The target is an HTH marR-type domain-containing protein from Pseudomonadota.

Target sequence: MPIRSKCACTRVRRAARVLTSLYDEALATTGLTIAQFALLRAVGRLETPNVSELAEEMALERSTLGRNVLVLQRMRLLDVTEGDDLRARRITMTTRAQRLVSSCLPKWEQAQRKVEARLGKEGVSTLFGLLERLEAVT

Starting nanobody, numbered sequentially along the chain: EVQLQESGGGLVQAGGSLRLSCAASGSIFGLPPDGWYRQAPGKQREVVAVILRDGDTAYVDSVKGRFTISRDNAKNTVYLQMNSLKPEDTAVYYCNVNDDRNLFFEEWGKGTLVTVSS

Co-folded model of the target and the binder:
């Protein structure tokens, strides 16, 4: 058995990398990564967010979120309304993105079921509770 | 340890041109830099241009037609050719290695200052 780090940051980053690979594999045929899928879903939940609102939701630095939005806009999956002020510009999913996200849901659910099989239903609930507590530290 | 080194900034008259370079060493991802960002005085850092793995590019509207991003994978270097510069382009310019996974972000470099005088 390898010696495991006691650093919470290191452990969480390793787990995130493993999960990212799992979900990316499930989405491999769709042309979306899990990060892109999650971003599109967040736009849907927030109903026309600006960049700052979406960055806060995704827990990303604003410039990193802006980069990700620019990429999805180039892919014709997001629209950004024109405006004088970047804070006034609103982000929406295109019809193409809505269809793509809907087609991704069964594959995403496959990955969710693999996680539940590994942790158990109670294990997932415990994990989410611990993550919420951890995120509140910020 | 990854280091990002931006260069090519300076003072230039409006309408002039500059070419920025960014080299990365020791990248954990093994990927070259893929984007340029800028921070104007009193403003937040924001994306300017990106170049995707397939070579496709995207730009914010304020620089389209004036700026061109390119890269040299053999040198692990990204470039920004800036033409028809305006005073509004005055900022510290940064590059970064960033991909769709968003799992590892390189520490920002010191940037390179571009000052465009009217």
């Amino acid at each position: 058995m390898p010696i495991r780090s006691k650093c919470a940051c290191t452990r969480v980053r390793r787990a995130a990398r493993v999960l990212t690979s799992l979900y990316d594999e499930a989405l491999a045929t769709t042309g979306l990564t899990i990060a892109q899928f999650a971003l599109l879903r967040a736009v849907g939940r927030l109903e026309t967010p600006n960049v700052s609102e979406l960055a806060e939701e995704m827990a990303l630095e604003r410039s990193t979120l802006g980069r990700n939005v620019l990429v999805l806009q180039r892919m014709r999956l997001l629209d950004v309304t024109e405006g004088d002020d970047l804070r006034a510009r609103r982000i929406t999913m295109t019809t193409r993105a809505q269809r793509l996200v809907s087609s991704c849901l069964p594959k995403w659910e496959q990955a969710q079921r693999k996680v539940e099989a590994r942790l158990g239903k109670e294990g997932v609930s415990t994990l989410f509770g611990l993550l919420e507590r951890l995120e509140a530290v910020t | 340890e990854v280091q990002l080194q931006e260069s090519g900034g300076g003072l230039v008259q409006a309408g002039g041109s500059l070419r920025l370079s960014c080299a990365a060493s020791g990248s954990i991802f093994g990927l070259p830099p893929d984007g340029w960002y800028r921070q104007a005085p009193g403003k937040q850092r924001e994306v300017v241009a990106v170049i995707l793995r397939d070579g496709d590019t995207a730009y914010v509207d304020s620089v389209k037609g004036r700026f061109t991003i390119s890269r040299d994978n053999a040198k692990n270097t990204v470039y920004l050719q800036m033409n028809s510069l305006k005073p509004e382009d005055t900022a510290v310019y940064y590059c970064n290695v960033n991909d769709d996974r968003n799992l590892f972000f390189e520490e920002w470099g010191k940037g390179t200052l571009v000052t465009v005088s009217s």

All structures and binding effects here are computed, not measured.

## Candidate 1: position 52

The first mutation is leucine 52 to glycine, in the binder's CDR2 loop, where the leucine rests against the target's Val71. It is predicted to make the binder far less sticky, and no reliable binding pose emerges. Glycine has no side chain, so the likely cost is the hydrophobic cover over Val71. The starting sequence remains the working design.

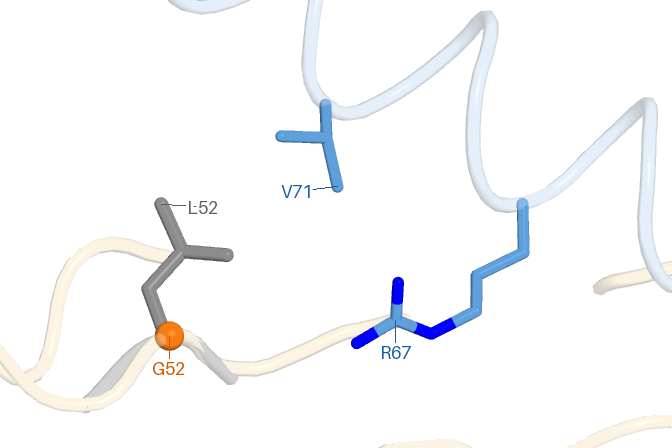
Leucine 52 to glycine beside Arg67 and Val71, with the old side chain gray, the new one orange and target residues blue. Only one of the repeated predictions is pictured each time, with dashes for its possible hydrogen bonds; some don't hold up in repeat predictions, and the text doesn't count them.

## Candidate 2: positions 57, 99 and 100

This candidate combines threonine 57 to alanine in CDR2 with aspartate 99 to leucine and aspartate 100 to asparagine in CDR3. Thr57's backbone hydrogen-bonds to the target's Arg74. Asp99 grazes the target's Arg67, while Asp100 forms a salt bridge with it and touches Gln36.

Predicted binding drops sharply, with no dependable pose. Removing negative charge near Arg67 may hurt, but the mutations cannot be separated.

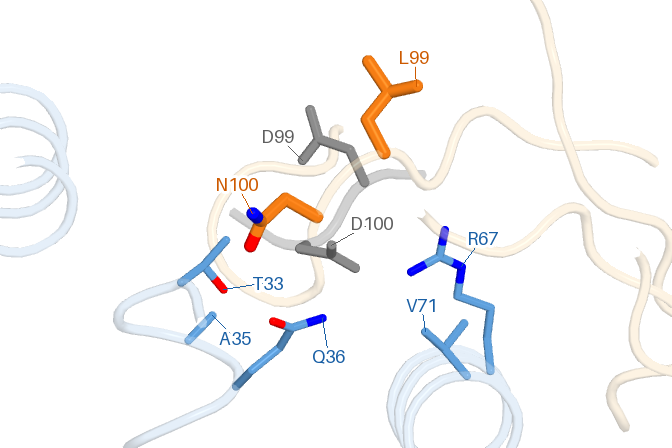
Aspartate 99 to leucine and aspartate 100 to asparagine, overlaid on the earlier pose near Gln36 and Arg67.

## Candidate 3: position 56

Aspartate 56 to tyrosine replaces the binder's salt-bridge partner for the target's Arg74. The variant is predicted to perform far worse than the working design and cannot be placed with confidence. The lost charge or the bulky, rigid ring could be responsible.

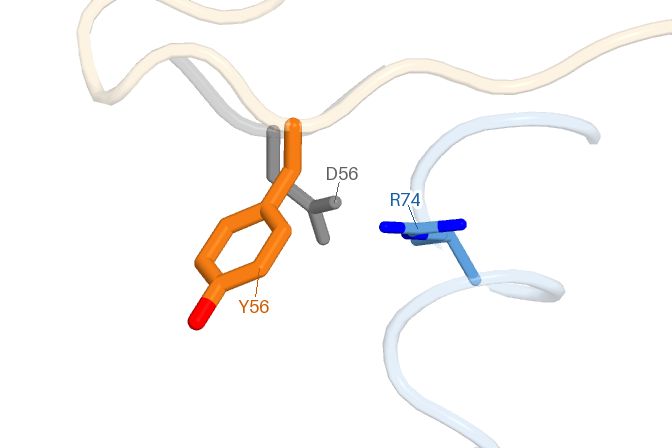
Aspartate 56 to tyrosine beside Arg74.

## Candidate 4: positions 54, 56 and 98

Here the mutations are aspartate 54 to asparagine, aspartate 56 to serine and asparagine 98 to leucine. In CDR2, Asp54 has no consistent partner and Asp56 pairs with the target's Arg74. In CDR3, Asn98 lies against the target's Arg67.

Computed binding is judged worse, and the pose is uncertain. Serine may be too short to engage Arg74, though any of the three could contribute.

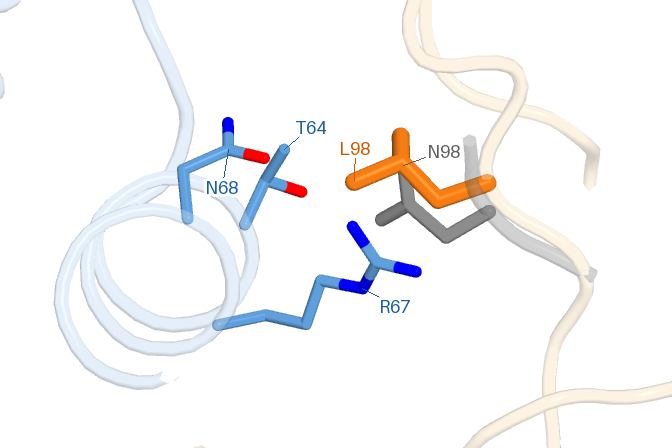
Asparagine 98 to leucine near Thr64, Arg67 and Asn68.

## Candidate 5: positions 56, 59 and 98

Next come aspartate 56 to methionine, tyrosine 59 to glutamate and asparagine 98 to tyrosine. The old residues respectively pair with the target's Arg74, brush Leu70 and lean on Arg67.

The combination is predicted to bind more potently and becomes the working design. Met56 lies along Arg74, Glu59 still only brushes Leu70, and Tyr98 presses on Thr64 and Arg67 while hydrogen-bonding to Asn68. Framework contacts shift too, gaining the target's Arg62 and losing Glu61. The added packing plausibly helps, though this comparison credits no single mutation.

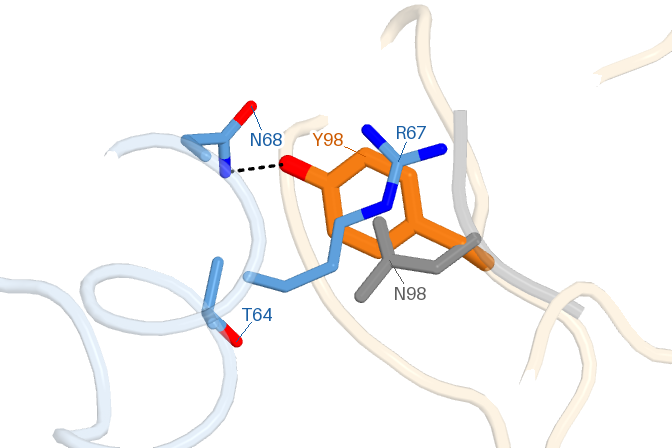
Asparagine 98 to tyrosine among Thr64, Arg67 and Asn68.

## Candidate 6: positions 59, 101 and 103

This candidate carries glutamate 59 to valine, plus arginine 101 to glutamine and leucine 103 to histidine in CDR3. Glu59 skims the target's Leu70, Arg101 hydrogen-bonds to Ser21 and the Arg17 backbone, and Leu103 touches Ala35.

The modelled binder is about as sticky as before, so the working design stays. Val59 and His103 keep their predecessors' contacts, while Gln101 finds no regular partner. Arg101's hydrogen bonds therefore seem dispensable in this combination.

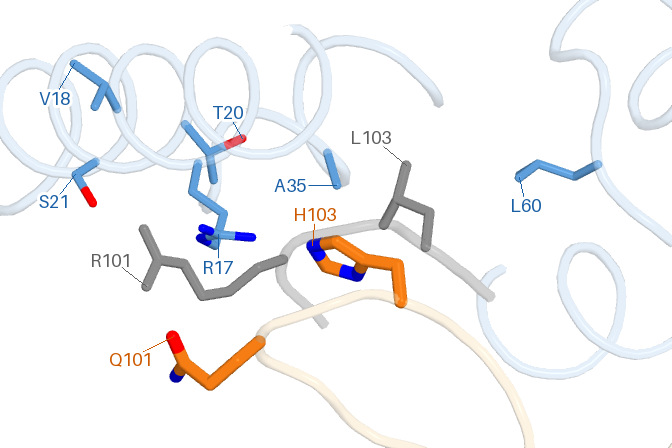
Arginine 101 to glutamine and leucine 103 to histidine near Arg17, Ser21 and Ala35.

## Candidate 7: positions 58, 59 and 98

The mutations are alanine 58 to valine, glutamate 59 to tyrosine and tyrosine 98 to glutamate. Ala58 nestles against the target's Leu70 and Arg74, Glu59 grazes Leu70, and Tyr98 engages Thr64, Arg67 and Asn68.

Predicted binding heads steeply downward, leaving no trustworthy pose. Valine may crowd alanine's spot, or glutamate may stand in poorly for the ring, despite the positive charge nearby.

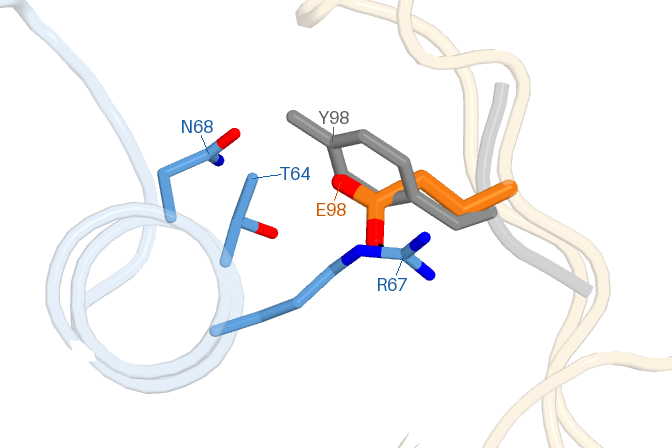
Tyrosine 98 to glutamate near Thr64, Arg67 and Asn68.

## Candidate 8: position 101

Arginine 101 to tryptophan changes the CDR3 residue that bonds to the target's Arg17 and Ser21. The variant is expected to underperform the working design. Trp101 makes only glancing contact with the target's Arg17 and Thr20. Since glutamine was tolerated without the hydrogen bonds, the ring's bulk is the likelier problem.

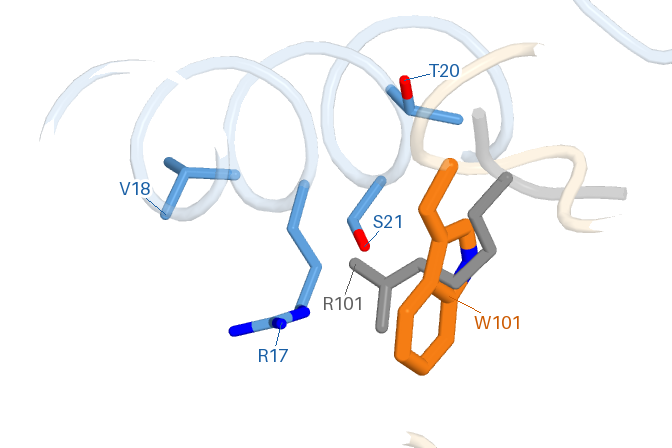
Arginine 101 to tryptophan near Arg17, Thr20 and Ser21.

## Candidate 9: position 105

Phenylalanine 105 to asparagine removes a CDR3 ring resting on the target's Ser63 and Thr64. Computed binding is judged about equivalent, and the mutation is not kept. Asn105 makes no lasting contact, which suggests that the ring gains little from these small polar residues.

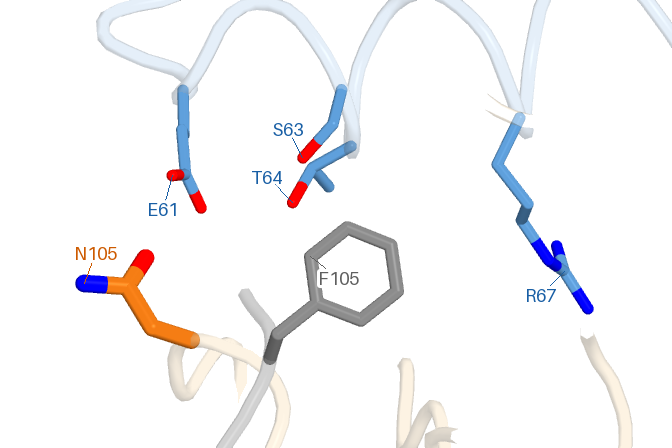
Phenylalanine 105 to asparagine near Ser63 and Thr64.

## Candidate 10: position 98

Tyrosine 98 to arginine swaps the binder's ring that meets the target's Thr64, Arg67 and Asn68. Predicted potency hardly changes, and tyrosine stays.

Arg98 hydrogen-bonds to Thr64 but brings positive charge close to Arg67. The binder's Leu103 and Phe104 also pick up the target's Thr20 and Ala16, so gains may offset repulsion.

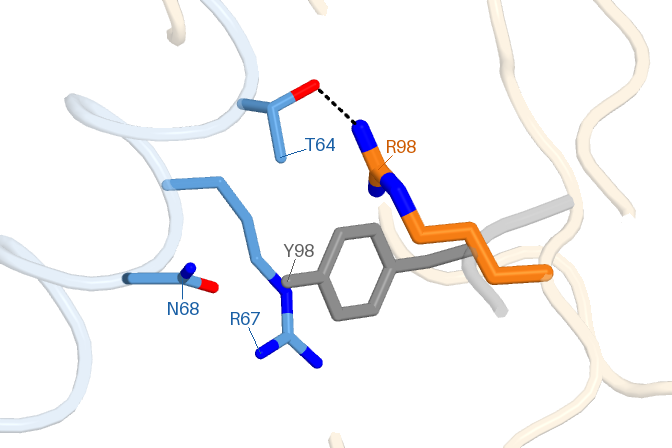
Tyrosine 98 to arginine beside Thr64, Arg67 and Asn68.

## Candidate 11: positions 100 and 103

This candidate pairs aspartate 100 to glutamate with leucine 103 to phenylalanine. Asp100 forms a salt bridge with the target's Arg67, and Leu103 sits against Ala35.

The pair is predicted to make the binder stickier, and both mutations enter the working design. Glu100 gives up the salt bridge to hydrogen-bond with the target's Thr33 and lie against Thr33 and Ala35. Phe103 settles on Ala16, while the binder's Phe104 gains Ala35. The longer acid and larger ring may together seat CDR3 better.

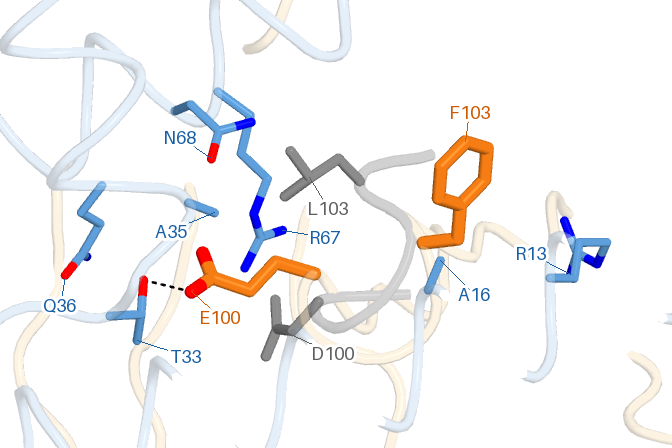
Aspartate 100 to glutamate and leucine 103 to phenylalanine near Ala16, Thr33, Ala35 and Arg67.

## Candidate 12: position 100

Glutamate 100 to serine shortens the binder's side chain that reaches the target's Thr33 and Ala35. The predicted direction of binding is downward. Ser100 loses the hydrogen bond and only skims Ala35, suggesting that glutamate's reach matters.

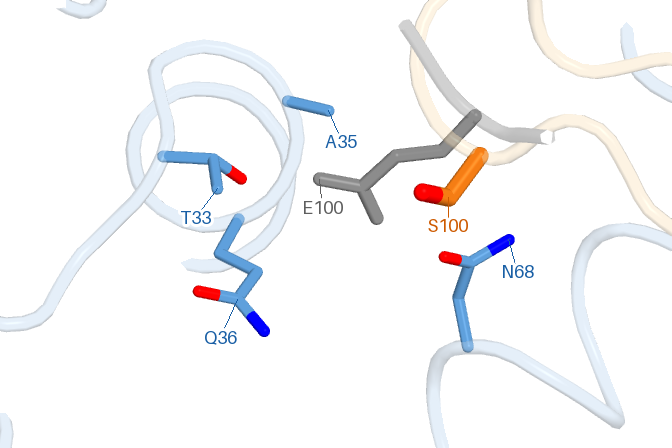
Glutamate 100 to serine near Thr33 and Ala35.

## Candidate 13: position 56

Methionine 56 to aspartate restores the binder's original residue where methionine lies along the target's Arg74. The variant is predicted to perform worse than the working design, even though the salt bridge returns.

An exposed ion pair competes with water and may be worth less than packing along arginine's nonpolar stem. Tyrosine's earlier result suggests that the packing residue also needs to be slender and flexible.

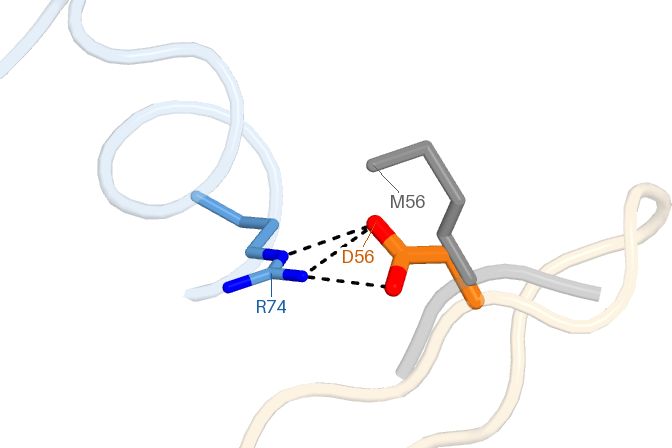
Methionine 56 to aspartate beside Arg74.

## Candidate 14: position 35

Glycine 35 to proline alters a binder residue in CDR1 that grazes the target's Arg67. Modelled binding is judged worse. Pro35 has no regular contact, and the binder's Glu100 and Phe104 lose the target's Thr33 and Ala35, respectively. Proline's constrained backbone may displace CDR3 indirectly.

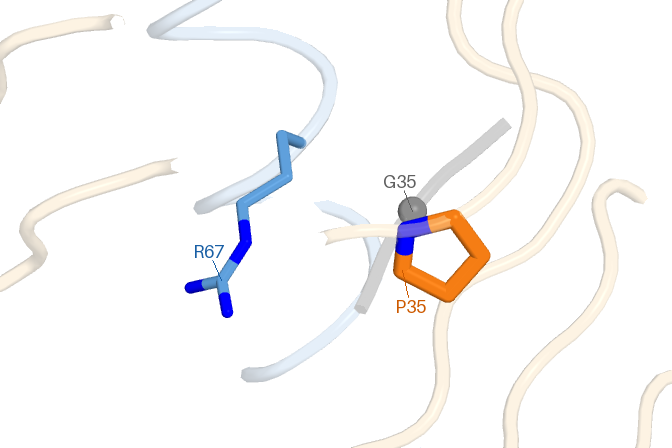
Glycine 35 to proline near Arg67.

## Candidate 15: position 104

Phenylalanine 104 to tyrosine adds a hydroxyl to the CDR3 ring that sits against the target's Ala35, Leu60 and Thr64. The binder is predicted to become more potent, and this is the new working design.

Tyr104 keeps the same partners, while the binder's Asn102 gains a hydrogen bond to the target's Arg13. A small loop adjustment could be responsible, since the ring's own contacts do not explain the gain.

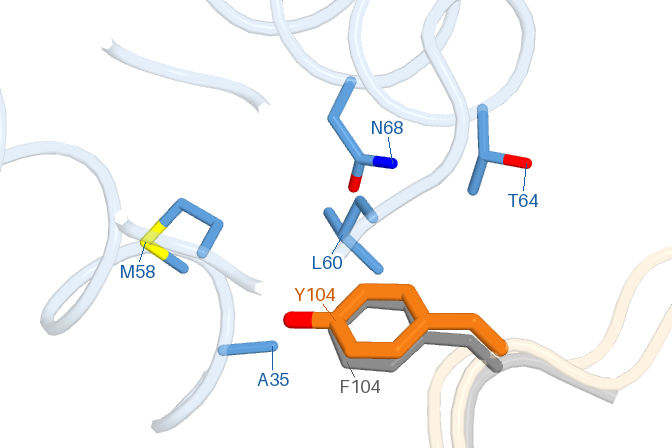
Phenylalanine 104 to tyrosine among Ala35, Leu60 and Thr64.

## Candidate 16: position 32

Proline 32 to isoleucine changes a CDR1 residue with no consistent target contact. The binder is predicted to become much less sticky. Ile32 has no regular partner either, yet the binder's Glu100 lets go of the target's Thr33 and Val50 leaves Arg67. Proline probably holds a loop shape that supports these contacts.

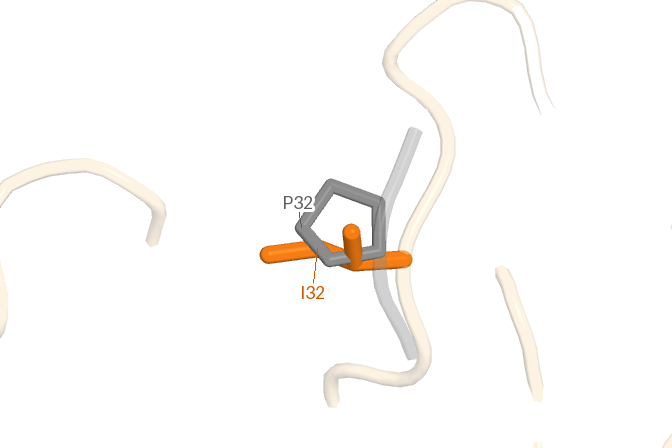
Proline 32 to isoleucine, with no target residue close enough to draw.

## Candidate 17: positions 101 and 103

Arginine 101 to alanine comes with phenylalanine 103 to leucine. Arg101 now only brushes the target's Thr20 and Asp24, while Phe103 lies across Arg13, Ala16 and Arg17.

Predicted binding falls sharply. Ala101 has no stable contact, Leu103 merely skims the target's Leu60 and Thr64, and the binder's Glu100 slips off Ala35. Losing the ring's broad footprint is a plausible cause, though alanine may share the blame.

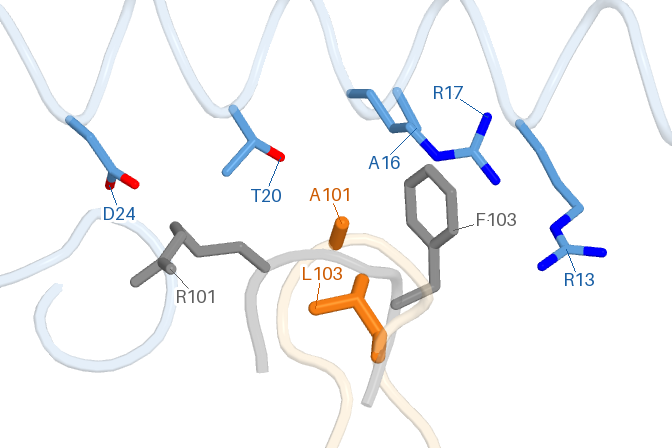
Arginine 101 to alanine and phenylalanine 103 to leucine near Arg13, Ala16, Arg17, Thr20 and Asp24.

## What this target wants

Candidate 15 is the best design overall, predicted to bind far better than the start, with moderate confidence in its interface. It carries Met56, Glu59, Tyr98, Glu100, Phe103 and Tyr104.

Final sequence: EVQLQESGGGLVQAGGSLRLSCAASGSIFGLPPDGWYRQAPGKQREVVAVILRDGMTAEVDSVKGRFTISRDNAKNTVYLQMNSLKPEDTAVYYCNVYDERNFYFEEWGKGTLVTVSS

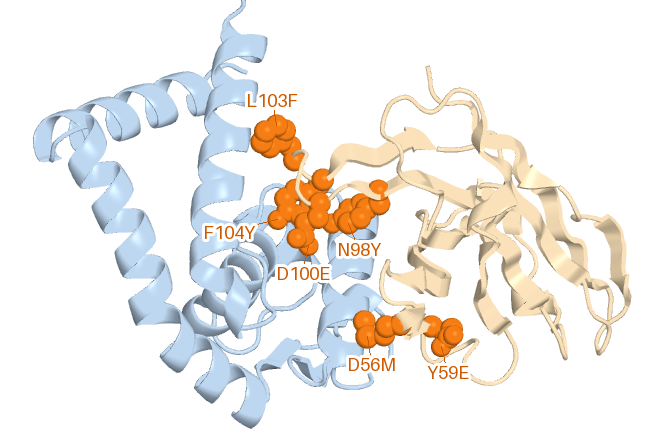
The final complex, with the target pale blue, the binder pale orange and mutated side chains as orange spheres.

Along the target's helix bearing Arg67, Leu70, Val71 and Arg74, the predictions favor close nonpolar packing: the binder's Leu52 on Val71, flexible Met56 along Arg74 and probably a small residue at 58. The binder's Asp34 retains a salt bridge to Arg67, though it was never varied.

In CDR3, they favor a long side chain that can hydrogen-bond at 98, tyrosine or arginine, and glutamate at 100 to reach the target's Thr33. Rings suit the binder's positions 103 and 104, with phenylalanine across the target's Arg13, Ala16 and Arg17, and tyrosine against Ala35, Leu60 and Thr64. Binder positions 59 and 105 look more forgiving.

The predictions argue against trimming the binder's Leu52 or Glu100, placing tyrosine at 56 or tryptophan at 101, and disturbing Pro32 or Gly35, which seem to shape the loops. Although the site is rich in arginine, a salt bridge is not automatically favored over a side chain that packs well.